Side chains at the interface of a minibinder and a DJ-1 family protein

A methionine on a surface loop marks this site on the target, a DJ-1 family protein. The site also takes in three phenylalanines and several polar and charged residues on nearby helices. The binder is a helical minibinder of 64 residues. All structures and outcomes here come from computation, and none has been measured in the laboratory.

Target sequence: MAKVYEFLANGFEDIEALAPVDILRRGGVEIQTVSVSGSEYVMSAHGVTLKADVKFEEVKDFEQADLLLLPGGMPGASHLSEHEGLCRLLTAHHAQGKRIGAICAAPFVLGRLGILKGKRATCYPGFEKFLDGATYTQELCTVDGNITTGKGPAAAFIYSFRLLEQLVSREKSEEVKSGMLIPDVIAAHQV

Starting binder sequence: MTFEEAMRLLEQLIESIEQNPGHVDVQKIWLEMIVYMAEQANLSKEELDEVMRVAREIEERLNQ

That methionine, Met74, meets both the first and second helices of the starting binder. Every change is made in the binder, and each mutant is compared with the parent, meaning the best design so far.

We begin with Glu5→Gln and Ser16→Lys in the first helix. Glu5 has no lasting contact, while Ser16 hydrogen-bonds to target Glu82. By the model, this mutant is far more likely to bind, and it becomes the parent. Lys16 forms a salt bridge with Glu82 and a hydrogen bond with target His79. Gln5 stays out of contact, so the lysine is the likelier cause, although the two changes are not separated.

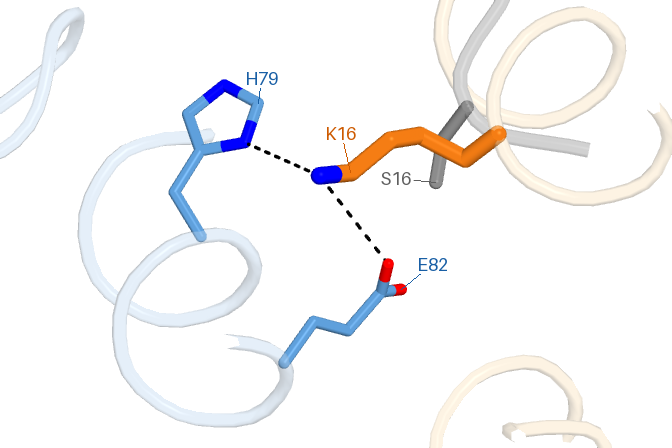
Ser16→Lys beside target His79 and Glu82, with the old side chain gray, the new one orange and target residues blue. Only one of the repeated predictions is pictured each time, with dashes for its possible hydrogen bonds; the text goes by what most predictions agree on, which may be fewer bonds.

Gln27→Lys alters a second-helix residue that only grazes target Glu82. The mutant is expected to be a much stronger binder, and the change is kept. Lys27 gives Glu82 a second salt bridge, suggesting that this carboxylate can usefully pair with a positive charge from each helix.

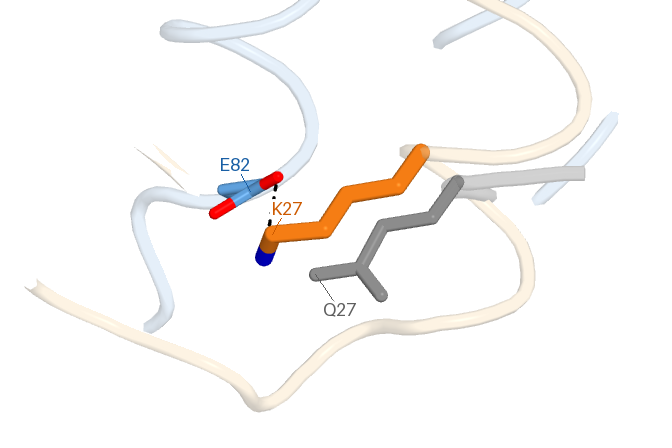
Gln27→Lys beside target Glu82.

Ile29→Met replaces a second-helix side chain resting on target Phe108 and Phe130. The change is predicted to be harmful and is dropped. Met29 keeps both rings and also reaches target Phe127, so its contacts do not explain the loss. A flexible methionine may cost more to hold in place than a branched isoleucine.

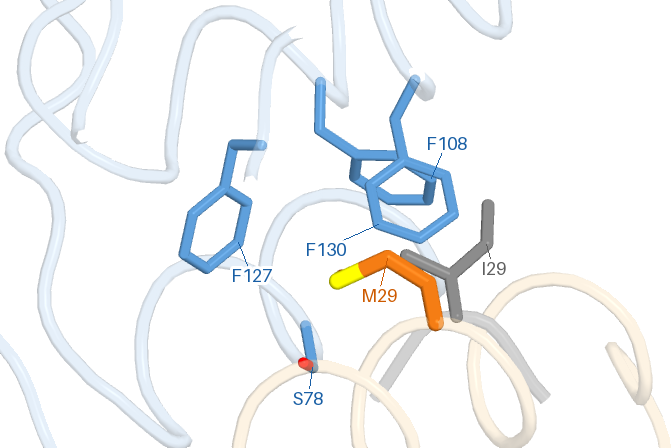
Ile29→Met among target Phe108, Phe127 and Phe130.

Lys16→Ala comes paired with Ile34→Tyr. In the parent, Lys16 engages target His79 and Glu82, and Ile34, in the second helix, touches target Met74. A weaker binder is expected, so the parent stays. Tyr34 still meets Met74, but Ala16 reaches nothing. The missing salt bridge is a plausible cause, though the tyrosine may contribute.

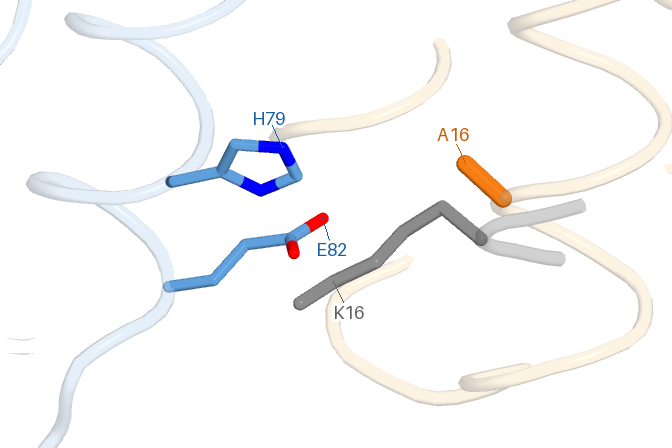
Lys16→Ala beside target His79 and Glu82.

Leu9→Ile and Lys16→Gly alter the first helix where it meets target Met74 and the target's His79 and Glu82, respectively. The model makes this mutant far less likely to bind, and it is set aside. Ile9 retains Met74, while Gly16 makes no contact. Glycine also tends to destabilize helices, which may compound the loss of charge.

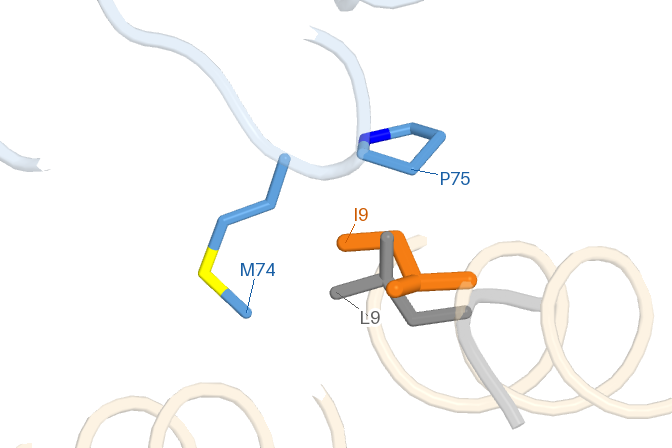
Leu9→Ile beside target Met74 and Pro75.

Val26→Met and Met37→Leu both lie in the second helix. Val26 nestles among target Ser78, Ser81, Glu82, Phe108 and Arg112, and Met37 lies against target Met74, Tyr124 and Phe127. The pair is predicted to be harmful and is not kept. Leu37 preserves the old contacts, whereas Met26 holds only Ser81 and Arg112, hinting that a longer chain fits poorly in the valine's niche.

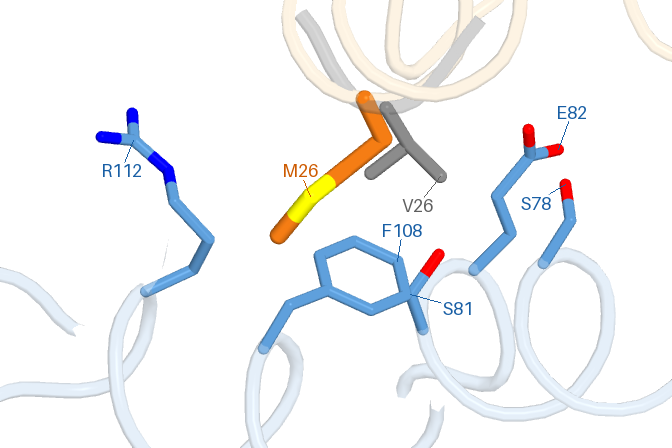
Val26→Met among target Ser78, Ser81, Glu82, Phe108 and Arg112.

Lys16→His with Lys27→Arg replaces both lysines that pair with target Glu82. This mutant is expected to be a much weaker binder, and the parent stands. Arg27 keeps its salt bridge, while His16 touches target His79 and offers Glu82 only a hydrogen bond. Histidine is mostly uncharged at neutral pH, which may account for the loss, though the arginine could share the blame.

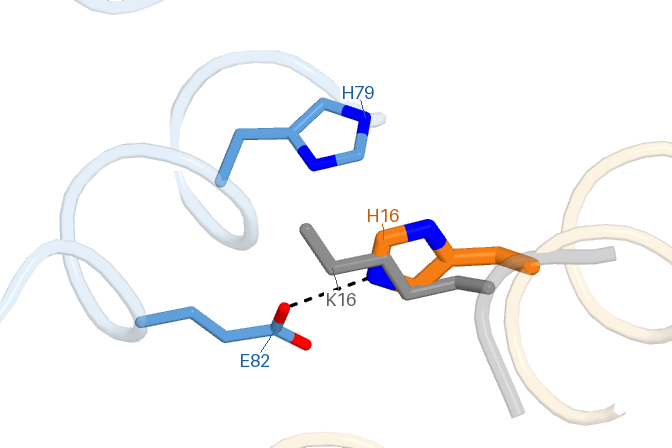
Lys16→His beside target His79 and Glu82.

Asp25→Gln changes a residue at the start of the second helix that forms a salt bridge with target Arg112. It is predicted to be very harmful, so aspartate stays. Gln25 has no stable contact, and the likely reason is that a neutral amide cannot replace the attraction between opposite charges.

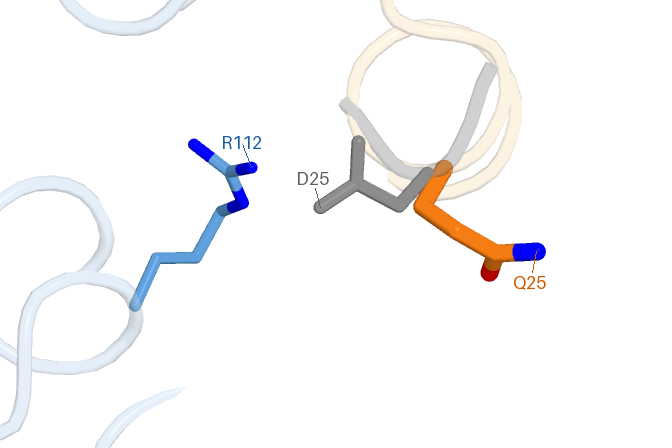
Asp25→Gln beside target Arg112.

Glu32→Asp shortens a second-helix residue that forms a salt bridge with target Lys129 and leans on target Phe130. The change is predicted to be harmless, but brings no gain and is not adopted. Asp32 keeps Phe130 and loses the salt bridge. That charge pair apparently adds little, a reminder that salt bridges differ in worth.

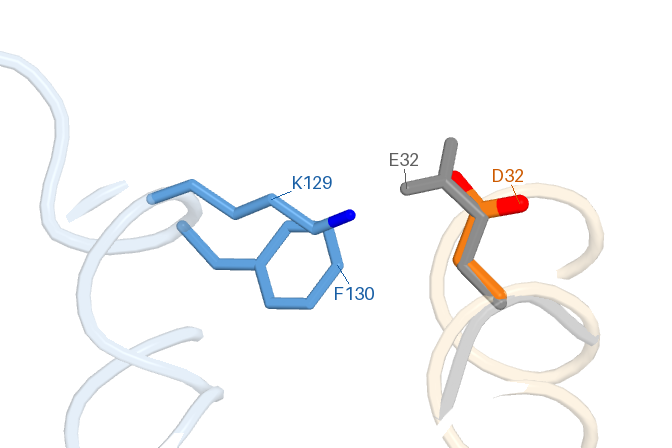
Glu32→Asp beside target Lys129 and Phe130.

Ile34→Thr puts a smaller, more polar residue where isoleucine touches target Met74. By the model, the mutant is more likely to bind, and it becomes the parent. Thr34 has no lasting contact, but binder Trp30 now meets Met74. Perhaps the smaller neighbor lets the tryptophan settle there, although that contact also appears in mutants that fare worse and cannot be the whole explanation.

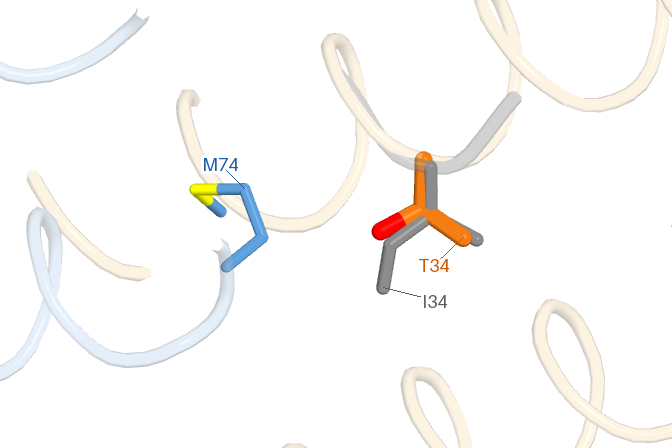
Ile34→Thr beside target Met74.

His23→Trp falls in the loop between the binder's first two helices. The histidine hydrogen-bonds to target Glu84 and Arg112 and to the backbone of target Glu82. A much weaker binder is expected, and the change is rejected. Trp23 touches the same three residues without any of those bonds, so bulk seems a poor substitute for well-placed polar atoms.

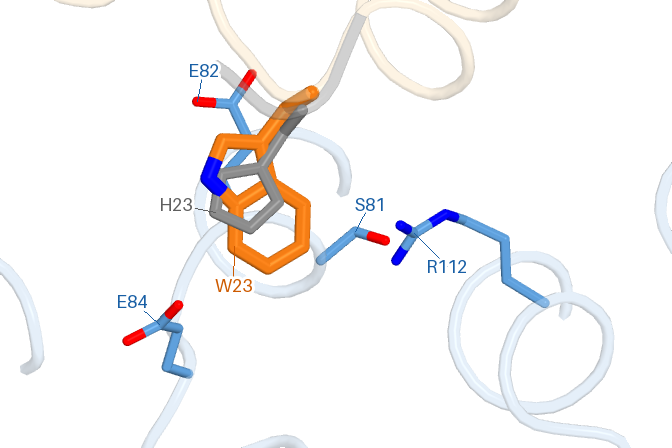
His23→Trp among target Glu82, Glu84 and Arg112.

Val26→Arg and Glu32→Arg replace the valine tucked beside target Phe108 and Arg112 and the glutamate paired with target Lys129. Together they are predicted to be harmful, and neither is retained. Arg26 hydrogen-bonds to the backbone of target Ser81, but leaves Phe108 and brings its positive charge close to Arg112. Arg32 keeps only target Phe130. Repulsion and poor fit at position 26 are plausible causes, though neither change is tested alone.

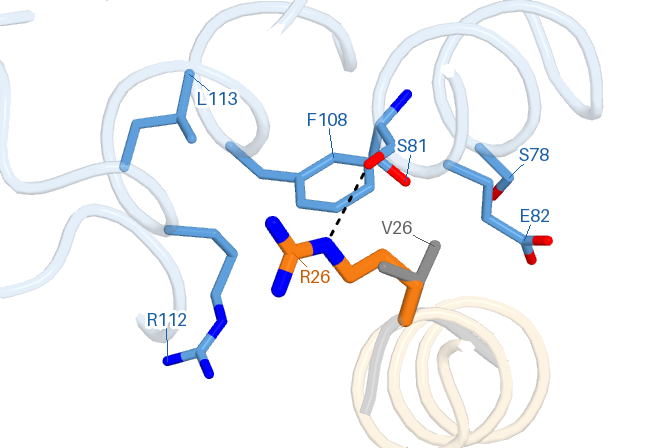
Val26→Arg among target Ser81, Glu82, Phe108 and Arg112.

His23→Lys exchanges the loop histidine, with its hydrogen bonds to target Glu82, Glu84 and Arg112, for a flexible cation. The mutant is less likely to bind, by the model, so histidine remains. Lys23 touches both glutamates but loses the hydrogen bonds and sits near Arg112, which probably repels it.

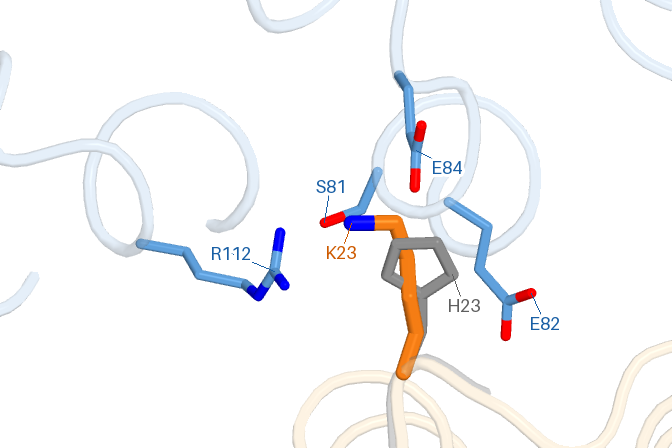
His23→Lys among target Glu82, Glu84 and Arg112.

Arg8→Lys affects a first-helix residue with no regular partner on the target. Predicted binding is essentially unchanged, and the parent is retained. Lys8 is also out of contact, so a swap that preserves charge presumably has little to disturb.

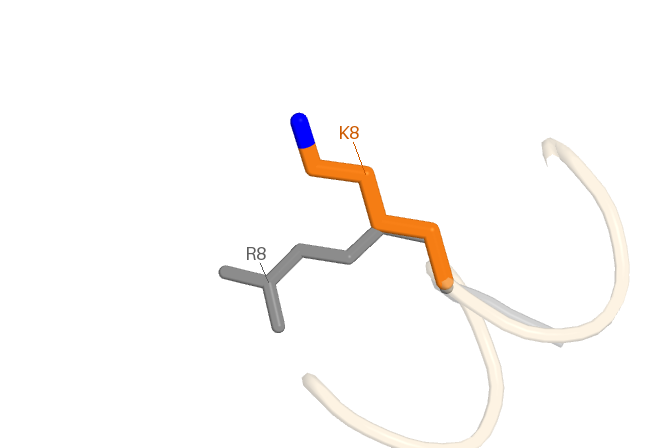
Arg8→Lys, with no target residue near enough to draw.

Lys16→Tyr places an aromatic ring where lysine lies against target His79 and pairs with target Glu82. The mutant is expected to be a weaker binder and is discarded. Tyr16 touches both residues, but a hydrogen bond replaces the salt bridge. As a single change, this is the cleanest evidence that charge matters here.

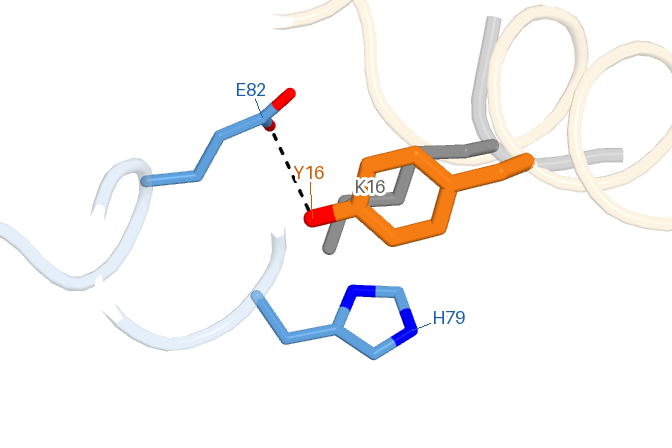
Lys16→Tyr beside target His79 and Glu82.

Met33→Phe and Tyr36→Glu sit about a turn apart on the second helix. Met33 contacts target Met74, Phe108, Phe127 and Phe130, while Tyr36 covers target Gly126 and Phe127. The model finds the mutant less likely to bind, and the parent stays. Phe33 keeps only Met74 and Phe127, Glu36 trades its packing for a salt bridge with target Lys129, and binder Met37 loses its contacts. The new charge pair probably cannot repay the lost hydrophobic packing.

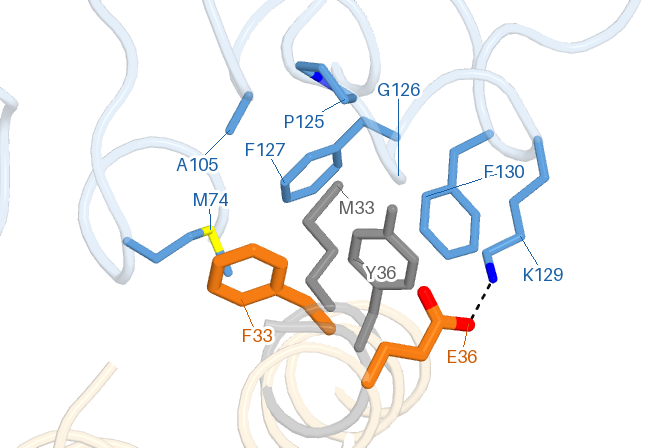
Met33→Phe and Tyr36→Glu near target Met74, Gly126, Phe127, Lys129 and Phe130.

Val26→Leu adds one carbon to the side chain surrounded by target Ser78, Ser81, Glu82, Phe108 and Arg112. The change is predicted to be very harmful and is not kept. The model cannot place this mutant reliably, so its contacts are unknown. A tight limit on size would fit the methionine and arginine mutants as well.

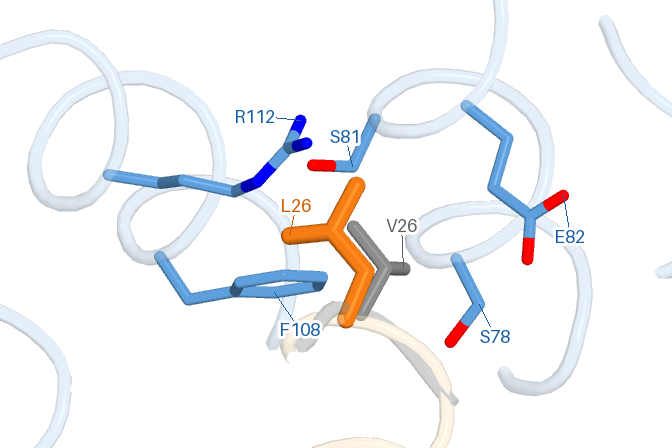
Val26→Leu laid onto the parent's pose, among target Ser78, Ser81, Glu82, Phe108 and Arg112.

Lys16→Arg and Glu32→Gln alter salt-bridge partners of target Glu82 and Lys129, respectively. The pair is predicted to be harmless, with no advantage over the parent, which stays. Arg16 keeps the bridge to Glu82 and touches target His79, while Gln32 retains only target Phe130. This agrees with charge being valuable at position 16 and dispensable at 32.

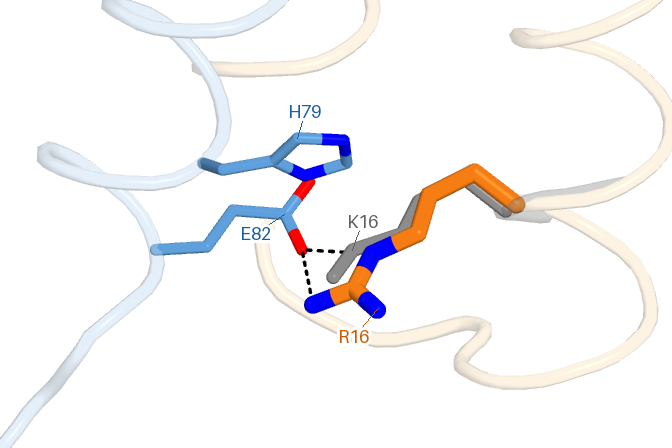
Lys16→Arg beside target His79 and Glu82.

The best design of the series carries Glu5→Gln, Ser16→Lys, Gln27→Lys and Ile34→Thr. By the model, it is far more likely to bind than the start, and its interface is predicted with confidence.

Final binder sequence: MTFEQAMRLLEQLIEKIEQNPGHVDVKKIWLEMTVYMAEQANLSKEELDEVMRVAREIEERLNQ

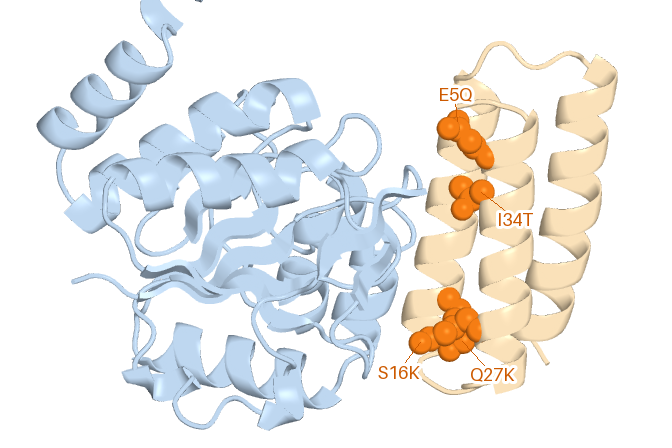
The final complex, with the target pale blue, the binder pale orange and side chains that differ from the start as orange spheres.

For this target, the predictions favor a binder that complements the charges of Glu82 and Arg112. That means lysine, or probably arginine, at binder position 16, lysine at 27 and aspartate at 25, with histidine at 23 supplying hydrogen bonds. They also favor a compact valine at 26, isoleucine at 29 and threonine over isoleucine at 34. Binder Trp30, Met33, Tyr36 and Met37 cover the hydrophobic surface around target Met74 and the phenylalanines, though their individual shares are untested. Binder positions 8 and 32 tolerate conservative changes. The things to avoid are a neutral residue at 16 or 25, a larger one at 26, a positive charge at 23 or 26 next to target Arg112, and giving up hydrophobic packing for a salt bridge to target Lys129.